Interviewer: The target is a type II toxin-antitoxin system RelE/ParE family toxin from Wolbachia: MKKSGEKSYLVRCDRRVLKKHIPALPARIRPIIVDFIDNDLAIDPLSAGKKLHGEFEGYRRAGINTYRIIYSVDTAERTVDVVSAKHRQGVYKQSLKKTKKR

The starting antibody Fv, numbered sequentially along each chain, is: VH: EVQLVESGGGVVQPGGSLRLSCAASGFTSDDYGEHWVRQAPGKGLEWVSVILVALGLTYYADSVKGRFSISRDDSKNSLYLQMNSLRTEDTALYYCAKSEFLDDFVSLPSALDLAVWGQGTTVTVSS VL: QSVLTQPPSASGTPGQRVTISCSGSSSNIRRYYVNWYQQLPGTAPKLLIYSNNKRPSGVPDRFSGSKSGTSASLAISGLQSEDEADYYCAATDTVKGPVFGGGTKLTVL

Structure prediction before any mutation:
């Protein structure tokens, strides 16, 4: 799907996403994930994924192939905080300690 | 304490090549980004290239794309810049620098929190 | 020229407050964090401010950064003779990637 629009959100990644999550993905997938984070989430993070509920309340999920990106959006500060980028089988096993605080 | 030492600078004619090296000591190889930044005599800082170490991604300034190639040798804890088709405007002091994770969150596509710098190595391109 | 515009020079006397501006656009400063670097004569640059307004360990609190819209500012209060240096802002640009401002030479009178 072709995305158009102005990047209006500052997208940030938890250091674990950059040091652990993305490097654990297949090499051909990494640039695709980084491109989604830097473009799709920067343009329209509310449409890029859907809300999560329960213990993941306050987060959203986007899917790319078999991979999932978990992020939160602060529409007032216009920031996106990416907290996970994993294969779908493992993405819900982490603690999301930084809900809504930033 | 982390120290970075650049080497490989010199004098070369236009169209020539050089390979710069940056050796690191006292630091782990899991840094976020490793950069080359240059400064022409009497001029300001110009970003040249980065390798995002954990991600294996590289980026270049438009002025050097297709001519310069950044790479890393993990076993030697060393960063390299292969410079081909050199021009007189490439004359500069070349620094290596490292991004550190100073916050829990890092903005993309590249962090410019260059916390560690070397002393630089001089490249002179003259006919 | 850089997409980040700084005045080429600034000056002040000891004890004064000096500000150095960095003008950008919606493709850089409005969207991305701003860093500041100090370069003392004959030395490598030193990270002075990161993430718009945060100081690394060892940087005195008389150095502060701020950002508004497409502009950023470095403020130095209680100016000292050792503050005489070149100062650079830096940010990511959506088209050009990482960029530095043109630099400001600060003279302490």
């Amino acid at each position: 799907m072709k995305k158009s629009g102005e990047k209006s959100y500052l997208v940030r990644c938890d250091r674990r996403v950059l040091k652990k999550h993305i490097p654990a993905l297949p090499a051909r997938i990494r640039p695709i994930i980084v491109d989604f984070i830097d473009n799709d989430l920067a343009i329209d993070p509310l449409s890029a994924g859907k809300k999560l509920h329960g213990e993941f309340e306050g987060y959203r999920r986007a899917g790319i192939n078999t991979y999932r990106i978990i992020y939160s959006v602060d529409t007032a500060e216009r920031t996106v905080d990416v907290v996970s980028a994993k294969h779908r089988q493992g993405v819900y096993k982490q603690s999301l300690k930084k809900t809504k605080k930033r | 304490e982390v120290q970075l030492v650049e080497s490989g600078g010199g004098v070369v004619q236009p169209g020539g090549s050089l390979r710069l090296s940056c050796a690191a000591s006292g630091f782990t190889s899991d840094d976020y980004g490793e950069h080359w930044v240059r400064q022409a005599p009497g001029k300001g800082l110009e970003w040249v290239s980065v390798i995002l170490v954990a991600l294996g991604l590289t980026y270049y300034a438009d002025s050097v794309k297709g001519r310069f190639s950044i790479s890393r040798d993990d076993s030697k804890n060393s960063l390299y810049l292969q410079m081909n088709s050199l021009r007189t405007e490439d004359t500069a002091l070349y620094y290596c620098a490292k991004s550190e994770f100073l916050d829990d969150f890092v903005s993309l596509p590249s962090a410019l929190d260059l916390a560690v710098w070397g002393q630089g190595t001089t490249v002179t391109v003259s006919s | 020229q850089s997409v980040l515009t700084q005045p080429p020079s600034a000056s002040g006397t000891p004890g004064q407050r000096v500000t150095i501006s960095c003008s950008g656009s919606s493709s850089n400063i409005r969207r991305y964090y701003v860093n500041w670097y100090q370069q003392l004569p004959g030395t490598a640059p030193k990270l002075l401010i990161y993430s718009n307004n945060k100081r690394p360990s060892g940087v005195p609190d008389r150095f502060s950064g701020s950002k508004s819209g497409t502009s950023a500012s470095l403020a130095i209060s209680g100016l000292q003779s050792e503050d005489e240096a070149d100062y650079y802002c830096a940010a990511t640009d959506t088209v050009k990637g990482p960029v530095f401002g043109g630099g400001t030479k600060l003279t302490v009178l």

All structures and binding effects here are computed, not measured.

Does heavy-chain D31→S with A54→D enhance binding to the target?

Designer: Yes, it enhances predicted binding, and this mutant becomes the current lead. Position 31, in CDR-H1, makes no steady target contact with either side chain. In CDR-H2, A54 only grazes target L18, K19 and P23, whereas the larger aspartate rests against P23. That closer fit may help, but the two changes arrive together, so neither can take the credit.

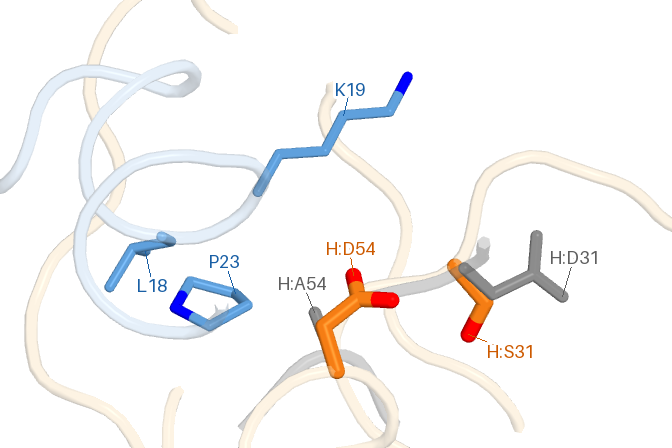
Heavy-chain A54→D and D31→S with target L18, K19 and P23, showing old side chains in gray, new ones in orange and target residues in blue. Each close-up shows one of several predicted models, with close polar atoms joined by dashes; the description keeps to bonds found in a majority of the models.

Interviewer: Does heavy-chain F105→Q with S107→D leave binding unchanged?

Designer: No, predicted binding falls sharply, so both changes are dropped. In CDR-H3, F105 lies against target R12, C13, D14, D81, V83 and T99, while S107 brushes target L10, V11 and R12. Neither replacement can be placed reliably, so contacts cannot explain the loss. A new charge beside that partly hydrophobic target strand is one possible cost.

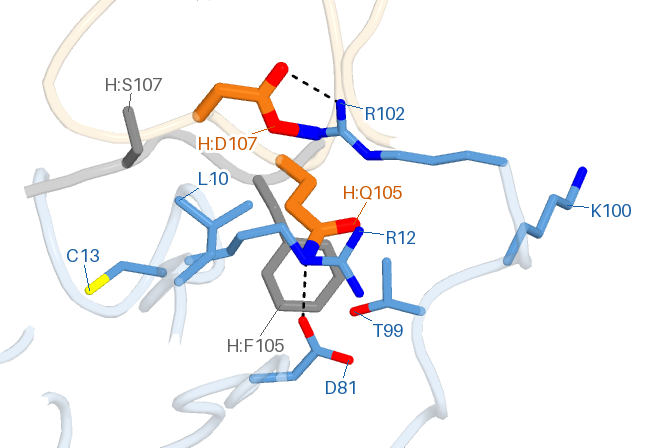
Heavy-chain F105→Q and S107→D, with target residues including L10, R12, C13 and D81.

Interviewer: Does binding get worse or better with heavy-chain Y32→A and F105→H?

Designer: Much worse, by prediction, and the current lead stays. Y32, in CDR-H1, sits against target L18, which alanine scarcely reaches. Histidine at 105 keeps target R12 and C13 but gives up D14, D81, V83 and T99. Packing thins in two places at once, and this mutant cannot separate their effects.

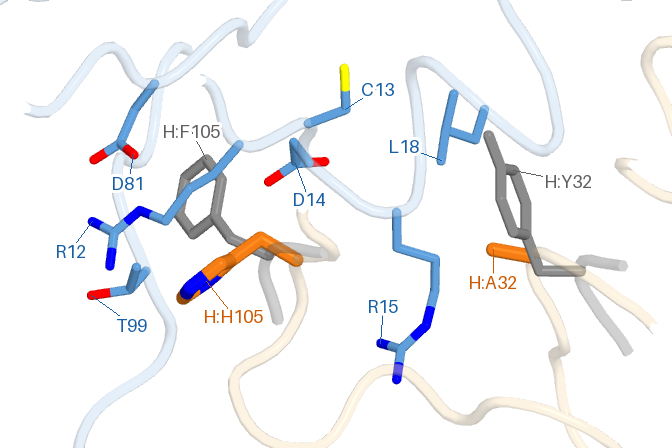
Heavy-chain F105→H and Y32→A, with target residues including R12, C13, D14 and L18.

Interviewer: Does light-chain R31→V enhance binding?

Designer: Yes, computed binding improves, and V31 joins the current lead. The CDR-L1 arginine forms a salt bridge with target E6, hydrogen-bonds to the K7 backbone and leans on K7 and S8. Valine only skims target K7, S8, Y9 and L10. The contacts don't explain the gain, though a short, rigid side chain may cost less to immobilize and strip of water.

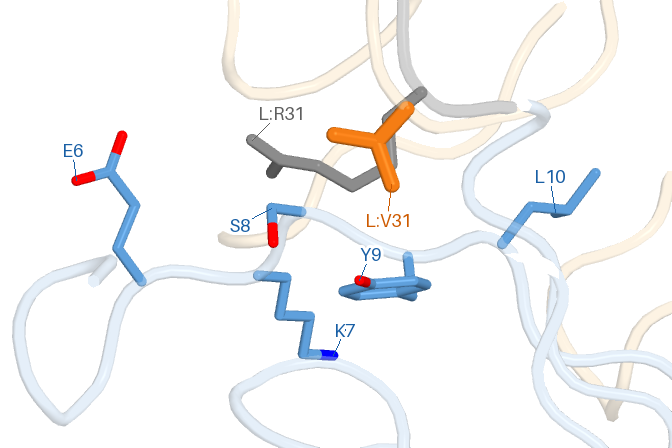
Light-chain R31→V beside target E6 through L10.

Interviewer: Is binding unchanged by heavy-chain D54→I with F101→E?

Designer: No, modelled binding drops steeply, and neither change is kept. In the current lead, D54 forms a salt bridge with target K19, which isoleucine loses while adding contact with L18. F101, in CDR-H3, covers target R15, L18 and K19; glutamate pairs with both positive residues but leaves L18. Heavy-chain D30 also loses its salt bridge to target R15. The new charge pairs apparently cannot repay the combined losses.

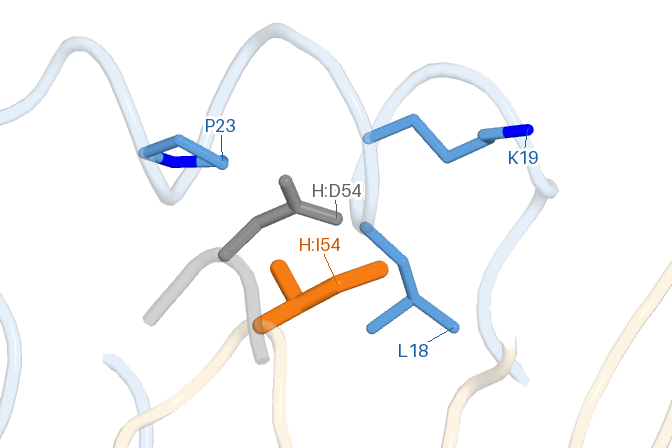
Heavy-chain D54→I with target L18, K19 and P23.

Interviewer: Is binding worse or better with heavy-chain L108→M and light-chain R30→G?

Designer: Most likely neither, the prediction says, so the current lead stands. L108, in CDR-H3, touches target C13, L18 and I37. Flexible methionine keeps those, reaches target V11 and D38, and gains a backbone hydrogen bond with V11. Glycine, meanwhile, removes the light-chain salt bridge to target E6. The effects may cancel, or both may be small.

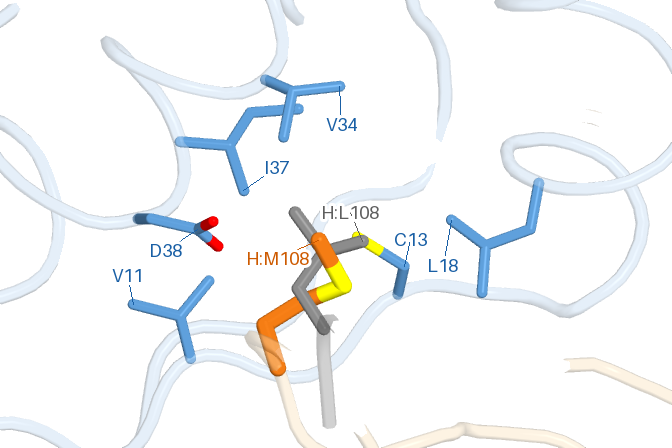
Heavy-chain L108→M with target V11, C13, L18, V34, I37 and D38.

Interviewer: Does heavy-chain D104→N with light-chain Y33→Q strengthen binding?

Designer: No, predicted binding is essentially unaltered, and the pair is set aside. Heavy-chain 104 bonds to target R15 backbone to backbone, which asparagine does too. Light-chain Q33 keeps target L10 but loses tyrosine's packing and hydrogen bond with R12, suggesting those are dispensable in this combination.

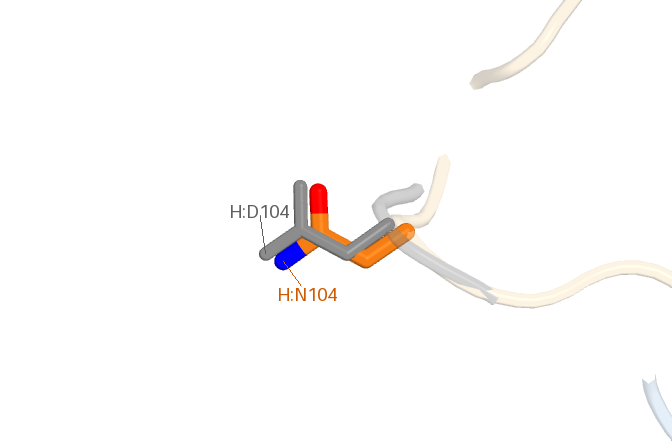
Heavy-chain D104→N, with no target residue near enough to draw.

Interviewer: Do heavy-chain L57→F and F105→Y leave binding unchanged?

Designer: Yes, about unchanged as computed, so neither is adopted. The ring at 57, in CDR-H2, adds target R30 to leucine's contacts with P31 and V34. Tyrosine at 105 preserves phenylalanine's packing and adds a hydrogen bond to the target T99 backbone. Both sites seem to accept extra bulk without rewarding it.

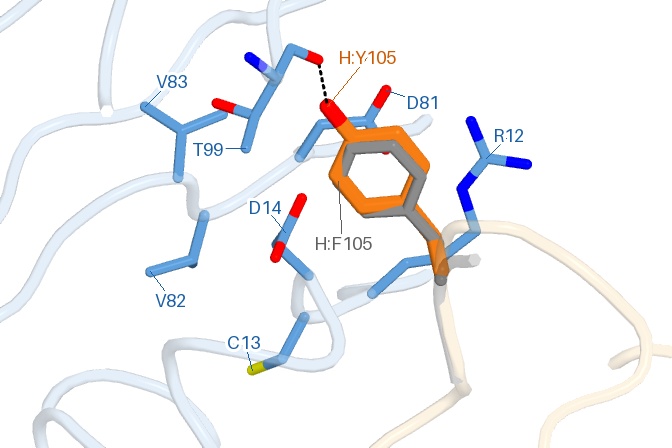
Heavy-chain F105→Y, with target residues including R12, D14, D81, V83 and T99.

Interviewer: Can you tell me whether binding gets worse or better with heavy-chain P109→R?

Designer: Neither is expected, and proline stays. This CDR-H3 proline rests on target D38, and arginine adds a salt bridge there. However, heavy-chain L108 loses target C13 and L18, and heavy-chain D54 loses target P23. Lost packing may offset the charge pair.

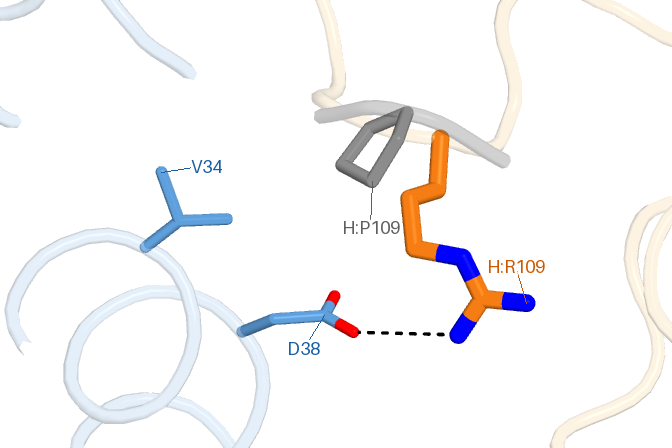
Heavy-chain P109→R with target V34 and D38.

Interviewer: Does heavy-chain F101→I enhance binding?

Designer: No, modelled binding is much the same, so F101 remains. Isoleucine holds on to target R15 and K19 but loses L18, which heavy-chain V106 now touches. An aromatic ring seems unnecessary here, perhaps because another hydrophobic side chain can also lie along the carbon stems of arginine and lysine.

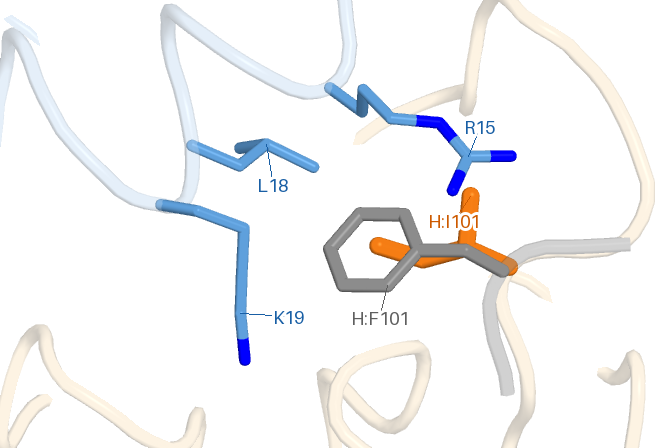
Heavy-chain F101→I with target R15, L18 and K19.

Interviewer: Does heavy-chain L55→I with S107→P leave binding unchanged?

Designer: No, predicted binding goes up, and both changes enter the current lead. L55, in CDR-H2, contacts target I22 and P23. Isoleucine adds target L18 and R30, plus a hydrogen bond from its backbone to R30. Proline at 107, like serine, only brushes target L10, V11 and R12. Isoleucine's branching may suit this helical patch, and proline may stiffen CDR-H3, but neither effect is isolated.

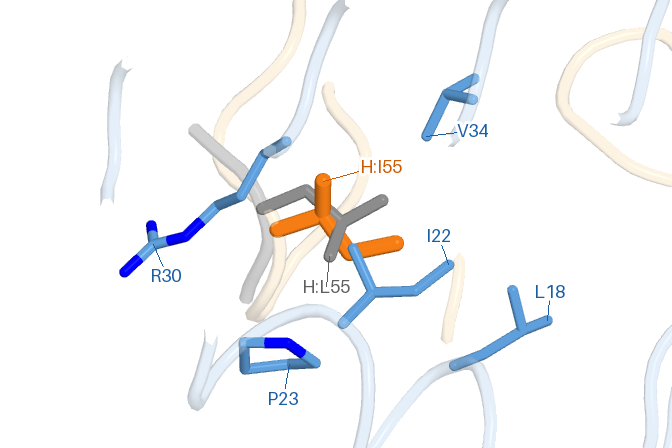
Heavy-chain L55→I with target L18, I22, P23, R30 and V34.

Interviewer: Does binding get worse or better with heavy-chain Y32→L and F101→M?

Designer: Most likely neither, as modelled, and the current lead holds. Leucine maintains the contact with target L18 that alanine nearly loses. Methionine covers target R15, L18 and K19 as phenylalanine does, and its backbone hydrogen-bonds to R15. Sizeable nonpolar side chains appear sufficient at both positions.

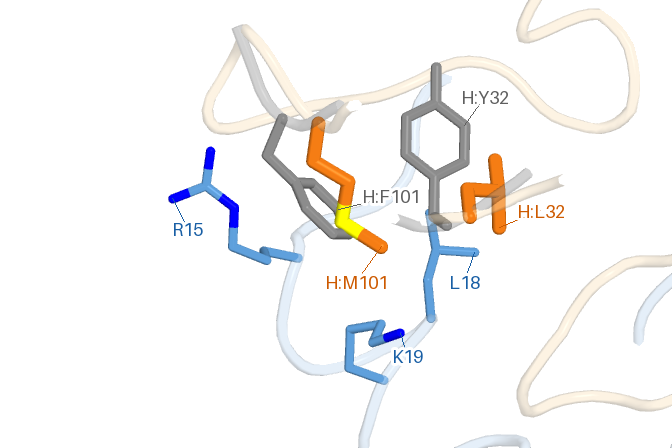
Heavy-chain F101→M and Y32→L with target R15, L18 and K19.

Interviewer: Does heavy-chain L108→I with S110→A improve binding?

Designer: No, computed binding stays about level, and neither is retained. Isoleucine keeps target C13 and L18 and adds I37, while position 110 has no stable target contact before or after. This looks like an even exchange of similar side chains.

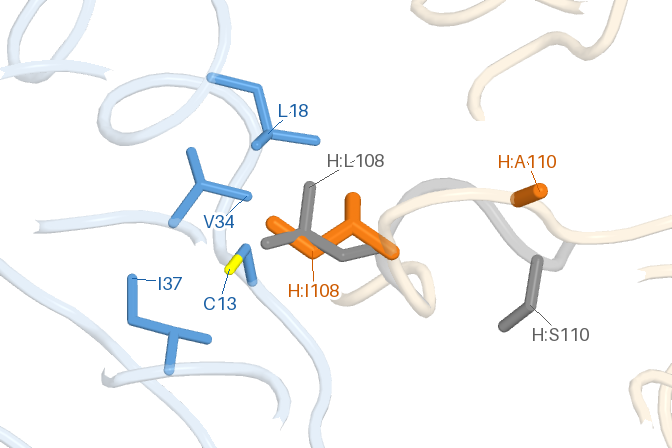
Heavy-chain L108→I and S110→A with target C13, L18, V34 and I37.

Interviewer: Is binding unchanged by heavy-chain F105→A?

Designer: Yes, it is predicted to be roughly unchanged, and F105 stays. The ring spans target R12, C13, D14, D81 and V83, whereas alanine just grazes the first four, so the contacts don't explain this tolerance. It suggests that the earlier large losses come from the partner changes, heavy-chain S107→D and Y32→A, or from placing a polar side chain at 105.

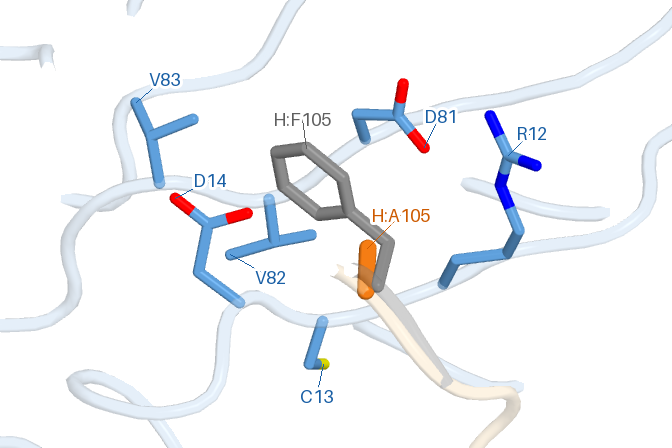
Heavy-chain F105→A with target R12 through D14 and D81 through V83.

Interviewer: Is binding worse or better with heavy-chain L57→W and V106→Y?

Designer: Worse, according to the prediction, so both are discarded. Tryptophan adds target R30 to P31 and V34. Tyrosine keeps the backbone hydrogen bond with target C13 and reaches L18. But heavy-chain I55 loses its contact with target L18 and its hydrogen bond to R30, and light-chain V31 loses target S8. The larger rings may crowd a well-placed neighbor.

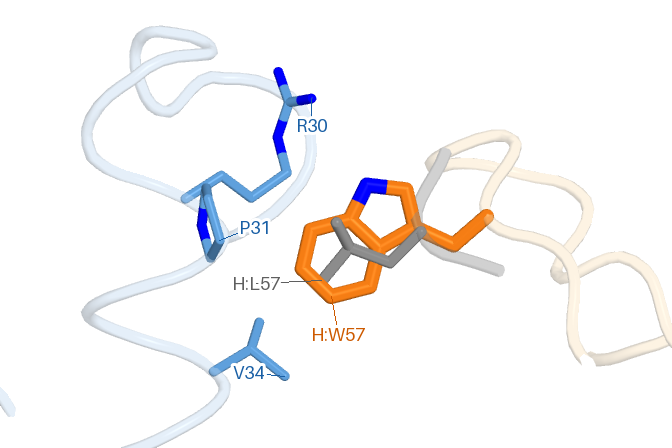
Heavy-chain L57→W with target R30, P31 and V34.

Interviewer: Does heavy-chain L108→I with light-chain T94→N enhance binding?

Designer: No, expected binding is about the same, and neither carries forward. Heavy-chain 108 still touches target C13 and L18, and light-chain 94, in CDR-L3, still touches target K7. Light-chain R30 loses its salt bridge with target E6, again with no evident net cost.

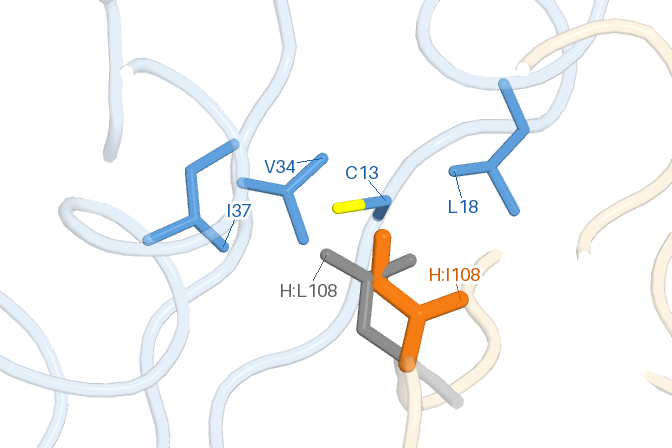
Heavy-chain L108→I with target C13, L18, V34 and I37.

Interviewer: Which design is best overall?

Designer: The one carrying heavy-chain D31→S, A54→D, L55→I and S107→P with light-chain R31→V. It is predicted to bind far better than the start, with a confidently modelled interface. Its sequence is: VH: EVQLVESGGGVVQPGGSLRLSCAASGFTSDSYGEHWVRQAPGKGLEWVSVILVDIGLTYYADSVKGRFSISRDDSKNSLYLQMNSLRTEDTALYYCAKSEFLDDFVPLPSALDLAVWGQGTTVTVSS VL: QSVLTQPPSASGTPGQRVTISCSGSSSNIRVYYVNWYQQLPGTAPKLLIYSNNKRPSGVPDRFSGSKSGTSASLAISGLQSEDEADYYCAATDTVKGPVFGGGTKLTVL

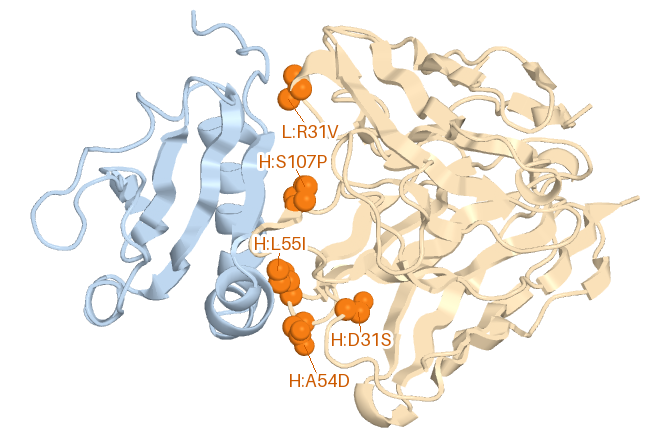
The final complex, with the target pale blue, the binder pale orange and side chains that differ from the start as orange spheres.

Interviewer: What does this target want from a binder?

Designer: The predictions favor hydrophobic cover on the target's helical face around L18, I22, P23 and V34. On the heavy chain, that means tyrosine or leucine at 32, isoleucine at 55, leucine or phenylalanine at 57, phenylalanine, isoleucine or methionine at 101, and leucine, isoleucine or methionine at 108. Alongside, heavy-chain D30 and D54 pair with target R15 and K19.

Along the target strand, the favored design has a backbone hydrogen bond from heavy-chain V106 to target C13, with proline next door at 107. Heavy-chain 105 accepts phenylalanine, tyrosine or even alanine, and light-chain 31 does better with valine than arginine.

The predictions disfavor several heavy-chain pairs, though they single out neither member: glutamine at 105 with aspartate at 107, alanine at 32 with histidine at 105, isoleucine at 54 with glutamate at 101, and large rings at both 57 and 106. Overall, they favor preserving snug nonpolar packing over adding salt bridges or bulk at its expense.